Side-chain substitutions in a minibinder against a monooxygenase

The binder covered a surface of an alphaproteobacterial monooxygenase made up of a largely hydrophobic helix near the N-terminus, a neighbouring patch rich in charged residues, and a site lined with aromatic side chains. The starting design, a 68-residue minibinder, laid two helices over the first two regions and reached the third with its C-terminal tail.

Target sequence: MLGPTCELAVAVARDLVEANHAKFKEADMSQTIAVVTYRLPEGMDRATALQMFRDSIPRYMATEGLLRKNVLYQKGIGGGVYLWESREAAEKAYSDEWKAYMTKKYEHPPRLIFYDSPITMDRQNDSIFDEGAVQHAAE

Starting binder sequence: DDALYEFYAEVRDVLNRLLAQAIEALANSGGRSEQERQEIRNEIAELRLYRAAVRRELARLRPEPPAD

A model of the two together, with the target as the first chain:
Amino acid sequence: MLGPTCELAVAVARDLVEANHAKFKEADMSQTIAVVTYRLPEGMDRATALQMFRDSIPRYMATEGLLRKNVLYQKGIGGGVYLWESREAAEKAYSDEWKAYMTKKYEHPPRLIFYDSPITMDRQNDSIFDEGAVQHAAE
Amino acid sequence: DDALYEFYAEVRDVLNRLLAQAIEALANSGGRSEQERQEIRNEIAELRLYRAAVRRELARLRPEPPAD
Repeated sequence: MLGPTCELAVAVARDLVEANHAKFKEADMSQTIAVVTYRLPEGMDRATALQMFRDSIPRYMATEGLLRKNVLYQKGIGGGVYLWESREAAEKAYSDEWKAYMTKKYEHPPRLIFYDSPITMDRQNDSIFDEGAVQHAAE
Repeated sequence: DDALYEFYAEVRDVLNRLLAQAIEALANSGGRSEQERQEIRNEIAELRLYRAAVRRELARLRPEPPAD
């Protein structure tokens, strides 16, 4: 049973969905992985790169639609594997503005690849996401 | 408007809690019928749709700048 605040939240969200019905048809609700890599500044050692990544933690912990980020590092290359709750959220994050920003900052374009992520098996948190398991009959 | 953003942020927070509860209920549903499990799955899908709609409004009200 939902409390008054829960009932209001659901009602507000339902109204938004109904107002934008065509936008929220099923196509964009699949979870999405973005794999990003980019060149690090020449001469940047691992400790400096890790500090840069750590400085970004508050931003990514607050990012709407981002479910998980694994930072990627090897000498000369930084990046991330990002699990997004939807393709829409992922596409908004990696806009043309973002690509221009990254290209200017790192003097080379980033590499970006999207994948559908229909199933996530998370042994660390003992959880499974299965796209087929959350789909419901629309009737 | 800052007040409208904060309102939708509160709505998003409530939906996150409801979703976490439904996901946990499904994870613990081994003793339930398949019909009961399907009802939990339907609730999860509905809550995800609702959360996506609210997140879309939050992003519209405050677009995030690019980040590494």

All structures and binding outcomes described here came from a structure prediction model, not from experiment. Each variant was built on, and compared with, the working design, meaning the best one up to that point. Residues belong to the binder unless identified as the target's.

The first variant, P66Q, replaced a tail proline that lay against target E97, W98 and Y101. It was predicted to bind more weakly. The glutamine could not be placed reliably, so its contacts were unknown, but a flexible polar side chain may suit this aromatic surface less well than a ring.

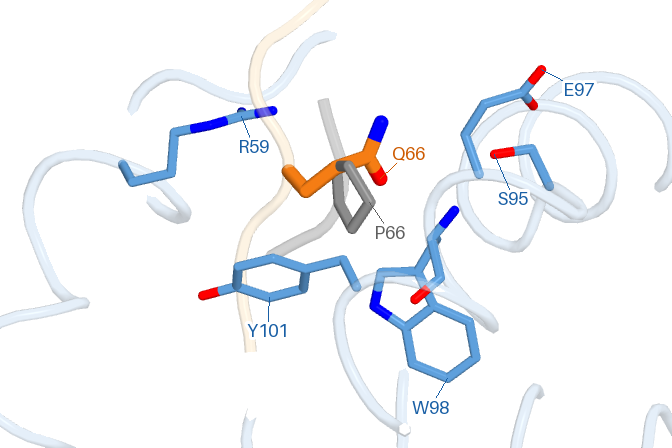
P66Q near target E97, W98 and Y101, with the old side chain in gray, the new one in orange and target residues in blue. Only one of the repeated predictions is pictured each time, with dashes for its possible hydrogen bonds; the description keeps to bonds found in a majority of the models.

In the second helix, A52M lengthened a side chain that touched only target M29. Predicted binding was stronger, and this became the working design. The methionine reached target F24, A27 and E88 as well as M29, probably filling space that alanine had left empty.

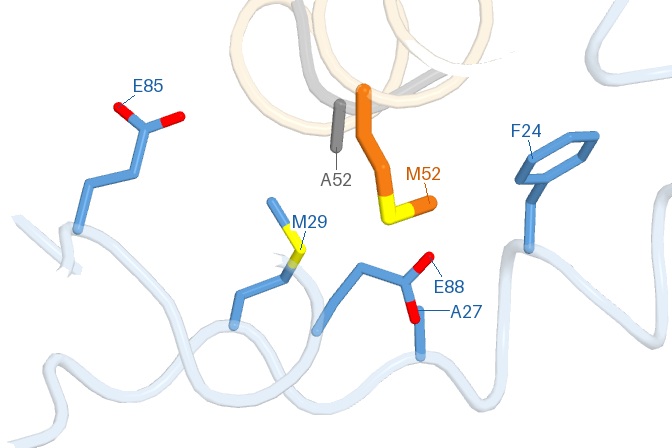
A52M with target F24, A27, M29 and E88.

D68P altered the last residue of the tail. The aspartate hydrogen-bonded to target Y60, Y82, Y101 and Y106, rested against M102 and formed a salt bridge with K105. The predicted effect was strongly negative. No reliable placement emerged for the proline, which has neither a charged side chain nor a backbone NH and probably could not sustain this polar network.

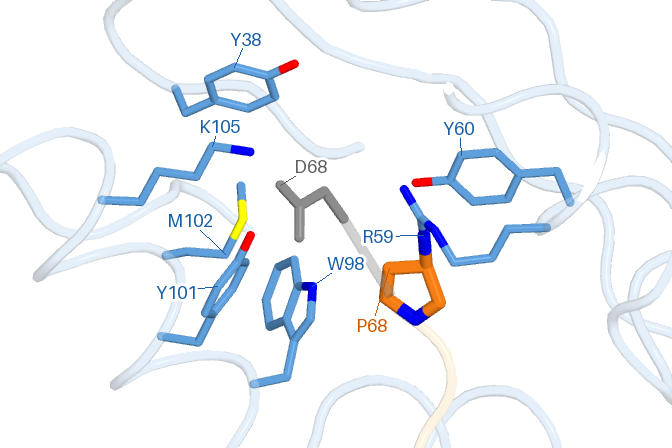
D68P among target Y60, Y101, M102 and K105.

R55W exchanged a second-helix arginine that formed salt bridges with target E64 and E85. The substitution was predicted to be neutral and was not kept. Tryptophan lay across target E64, G65 and E85, while R48 picked up a salt bridge to target E85, which may have offset the lost charge pairing.

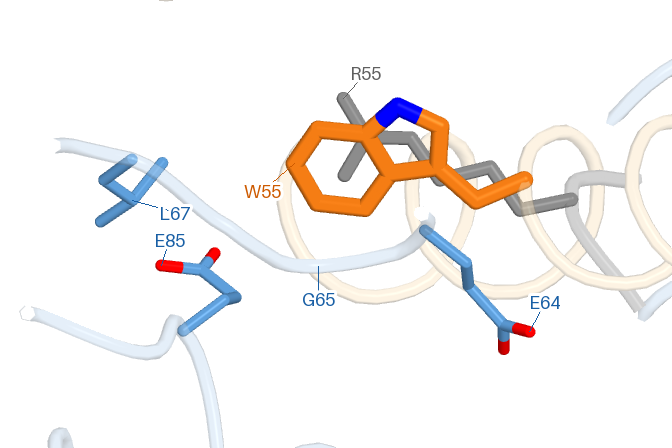
R55W beside target E64, G65 and E85.

The next variant combined R55W with I23Y, at a first-helix position that had no persistent target contact. The pair was expected to enhance affinity, and both entered the working design. W55 covered the same patch and now hydrogen-bonded to target E64, while Y23 made no lasting contact. Since R55W alone had been neutral, I23Y presumably contributed, alone or together with it, but the contacts did not show how.

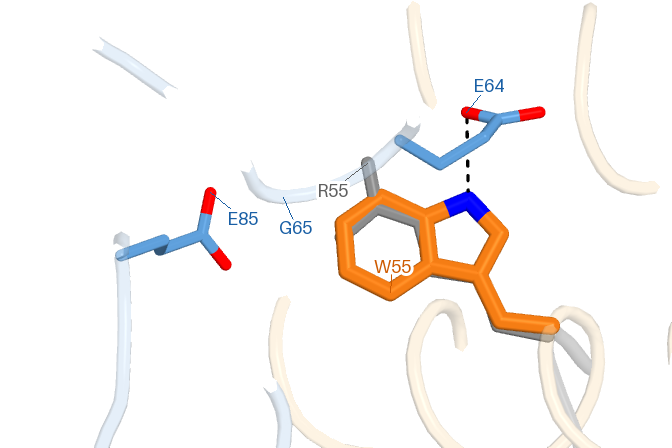
R55W in the double variant, with target E64, G65 and E85.

R56Y replaced a second-helix arginine that touched target F24 and paired with E88, but also sat close to the target's positively charged K23 and K92. This variant was predicted to bind much more tightly and became the working design. The tyrosine lay against all of these residues and hydrogen-bonded to target K23 and E88. A neutral ring with a hydroxyl probably suits such mixed charges because it can engage both signs while repelling neither.

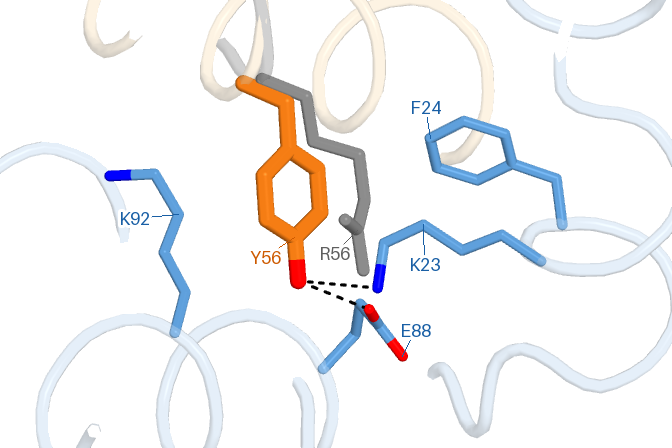
R56Y amid target K23, F24, E88 and K92.

In the first helix, R12M changed an arginine that formed a salt bridge with target E64. Predicted binding was much weaker. Methionine still touched the glutamate but could not balance its charge. Although R51 took up a salt bridge to it, the original pairing was apparently hard to replace.

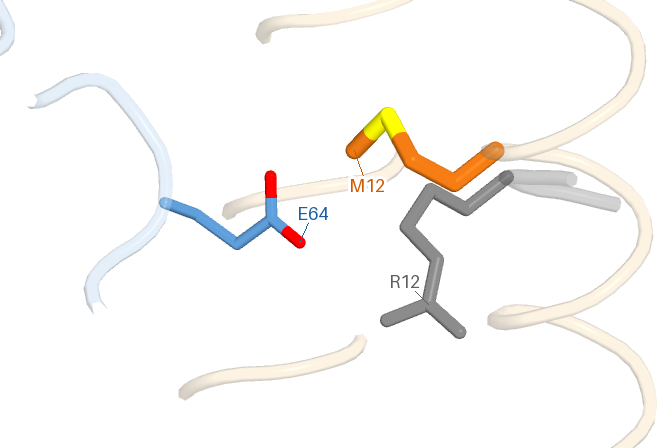
R12M next to target E64.

E64D shortened the binder's own E64, a tail residue paired with target R59. Predicted affinity was essentially unchanged, and the glutamate stayed. Aspartate kept the negative charge but only grazed the arginine, suggesting that a close salt bridge was dispensable here.

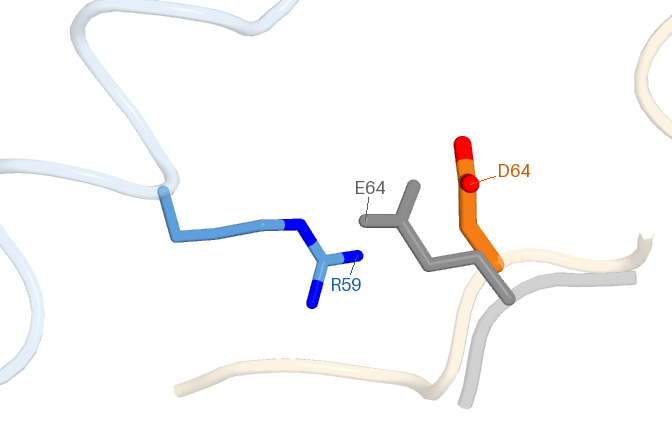
E64D in the binder's tail, with target R59.

V11I and Y56R were made together. V11, in the first helix, touched target A9, and Y56 occupied the site among target K23, F24, E88 and K92. The combination was expected to reduce affinity sharply. Isoleucine added a contact with target V12, while arginine recovered its salt bridge to target E88 but did not pack against the lysines. Undoing the earlier tyrosine substitution was the likely cause, although V11I was not tested alone.

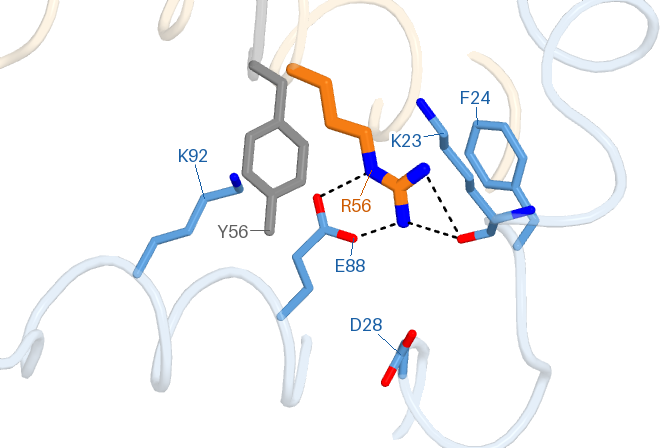
Y56R with target K23, F24, E88 and K92.

Another double variant joined R41K with E64Q. R41, in the second helix, hydrogen-bonded to the backbone of target V134 and leaned on V134 and Q135, while E64 paired with target R59. The pair was predicted to be highly deleterious. Lysine touched only target A133, and glutamine traded the salt bridge for hydrogen bonds to target R59 and T63. This variant alone could not show which change was responsible.

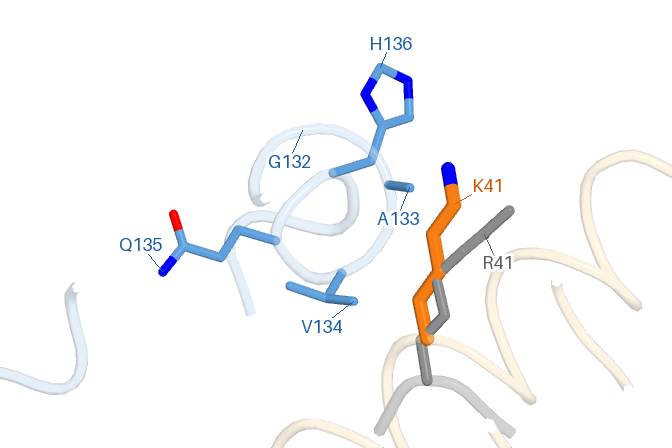
R41K in the double variant, beside target A133, V134 and Q135.

P66F returned to the tail proline that rested on target E97, W98 and Y101. The predicted effect was negligible, so proline was retained. Phenylalanine covered the same residues and added a backbone hydrogen bond to target R59. Set beside the glutamine result, this suggested a preference for a nonpolar ring, with no reward for a larger one.

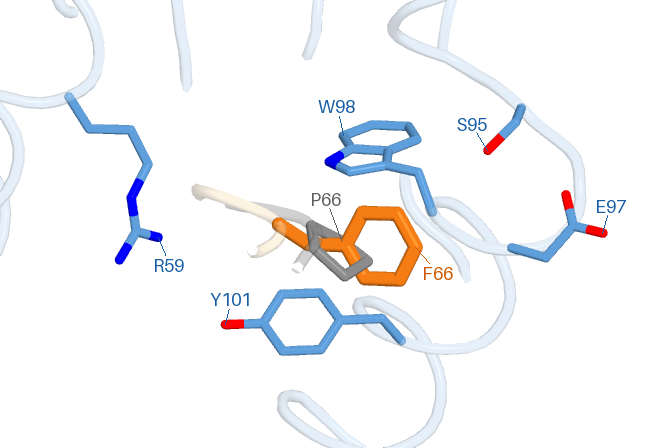
P66F against target R59, E97, W98 and Y101.

E10S trimmed a first-helix glutamate that touched target P4. Predicted binding was about the same, and the substitution was not adopted. Serine made no lasting target contact, and F7 also lost touch with target P4, so this edge of the interface probably contributed little.

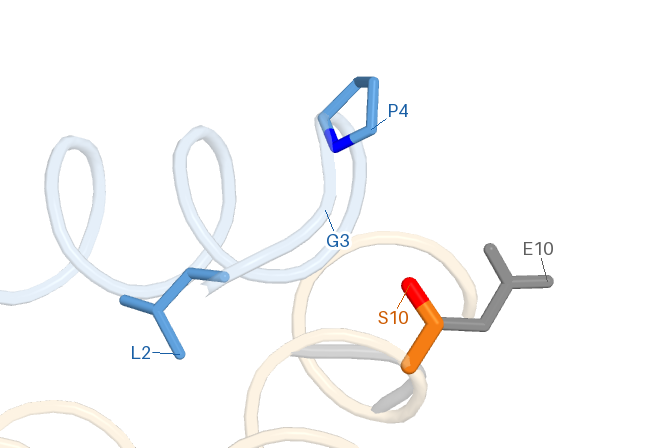
E10S near target L2, G3 and P4.

Y56E placed an acid where tyrosine had hydrogen-bonded to target K23 and E88 and packed against F24 and K92. The variant was predicted to bind far more weakly. Glutamate formed salt bridges with both lysines but sat close to the like charge of target E88. As with arginine, a charge that attracted one part of this site probably repelled another, and the aromatic ring was missing too.

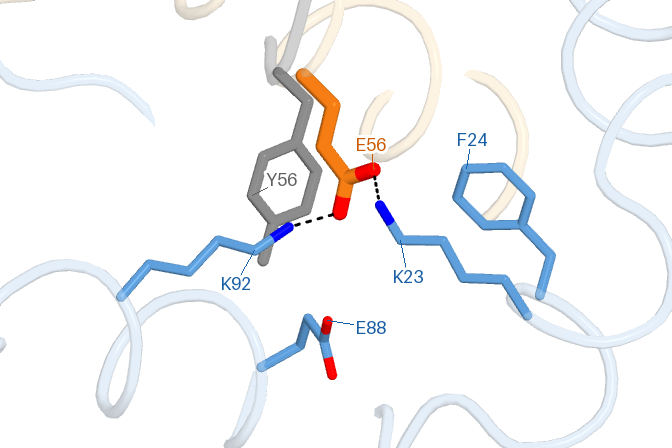
Y56E among target K23, F24, E88 and K92.

G31N changed a glycine in the loop between the helices, which had no regular contact with the target. It was predicted to be neutral and was set aside. Asparagine likewise stayed clear of the interface, which probably explains the lack of effect.

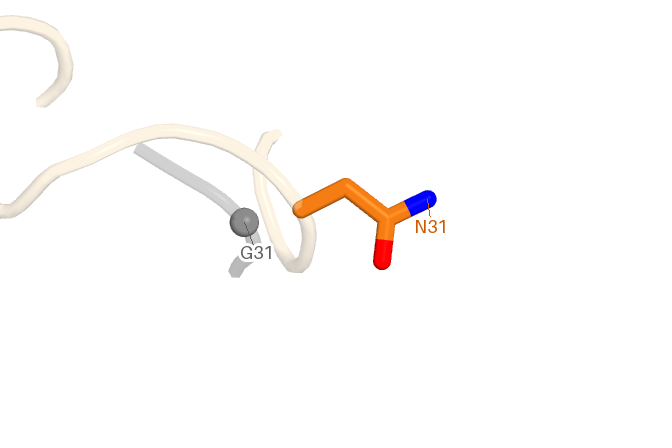
G31N, with no target residue near enough to be drawn.

R41K was then made alone, replacing the arginine that engaged target V134 and Q135. Predicted affinity hardly moved, and arginine was kept. Lysine touched target V134 without the backbone hydrogen bond, so that bond appeared expendable. The earlier predicted loss therefore pointed to E64Q, alone or in combination with R41K. Given that aspartate was tolerated, negative charge at binder position 64 may matter more than close contact.

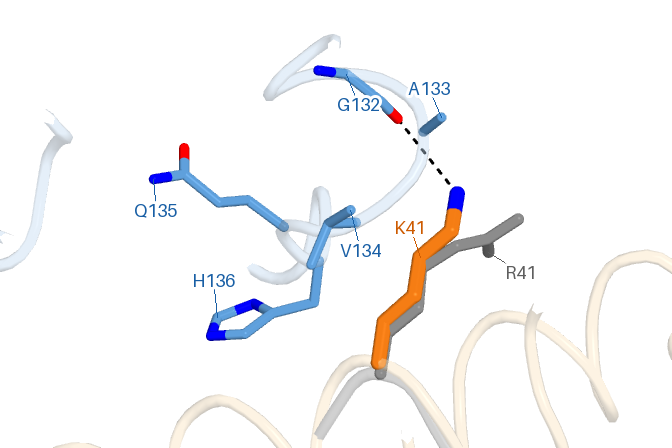
R41K on its own, beside target V134 and Q135.

R51I replaced a second-helix arginine that formed a salt bridge with target E85. The predicted effect was large and negative. Isoleucine made no persistent target contact, being probably too short and too nonpolar to engage the glutamate.

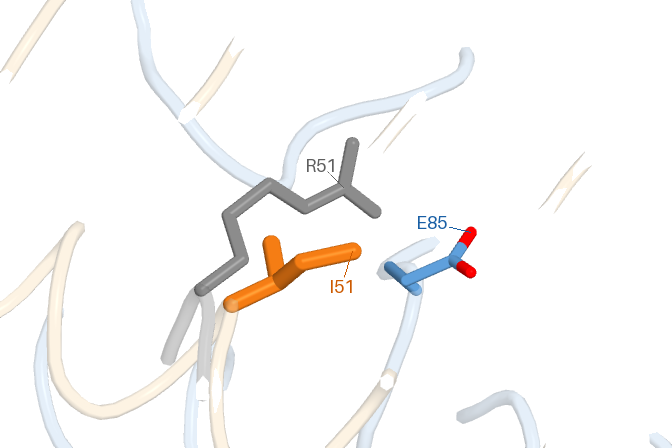
R51I opposite target E85.

E57L changed a second-helix glutamate that lay against target L16. It was expected to reduce affinity markedly. Leucine kept that contact, so the local packing did not explain the result. The effect may have been indirect, since Y56 lost its hydrogen bond to target K23, and L49 and M52 lost contacts with target M29 and A89, respectively.

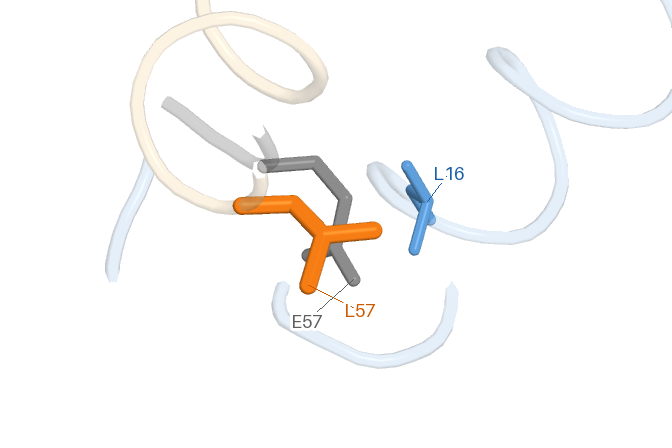
E57L against target L16.

The best design overall carried I23Y, A52M, R55W and R56Y. It was predicted to bind much more tightly than the starting design, and its interface was modelled with confidence.

Final binder sequence: DDALYEFYAEVRDVLNRLLAQAYEALANSGGRSEQERQEIRNEIAELRLYRMAVWYELARLRPEPPAD

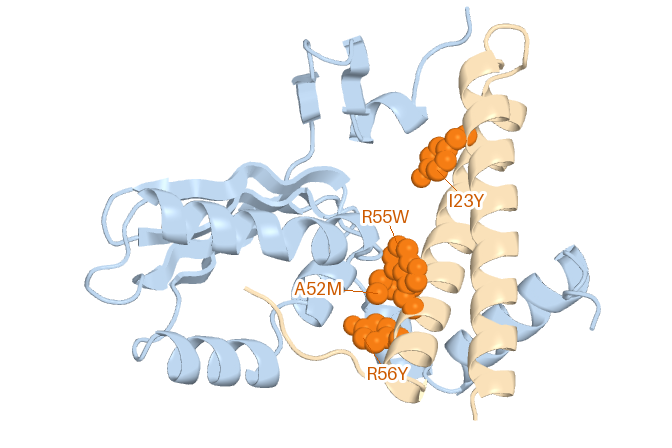
The final complex, with the target in pale blue, the binder in pale orange and the side chains that differ from the start as orange spheres.

Taken together, the predictions favored a neutral aromatic side chain able to hydrogen-bond at position 56, among target K23, F24, E88 and K92, and a long hydrophobic one at 52, over target M29. They favored arginines at 12 and 51, facing target E64 and E85. Tryptophan at 55 improved predicted binding only in company with tyrosine at 23. In the tail, they favored aspartate at 68 among the target's tyrosines and K105, a nonpolar ring at 66 and probably an acid at 64. F7, Y8, V11, V14, L18, L49, Y50 and V54 covered the target's hydrophobic N-terminal region in the models, though none was varied alone.

Positions 10, 31 and 41 tolerated the substitutions tried. The predictions argued against a charge of either sign at 56, hydrophobic replacements for R12, R51 or E57, glutamine at 66 and proline at 68.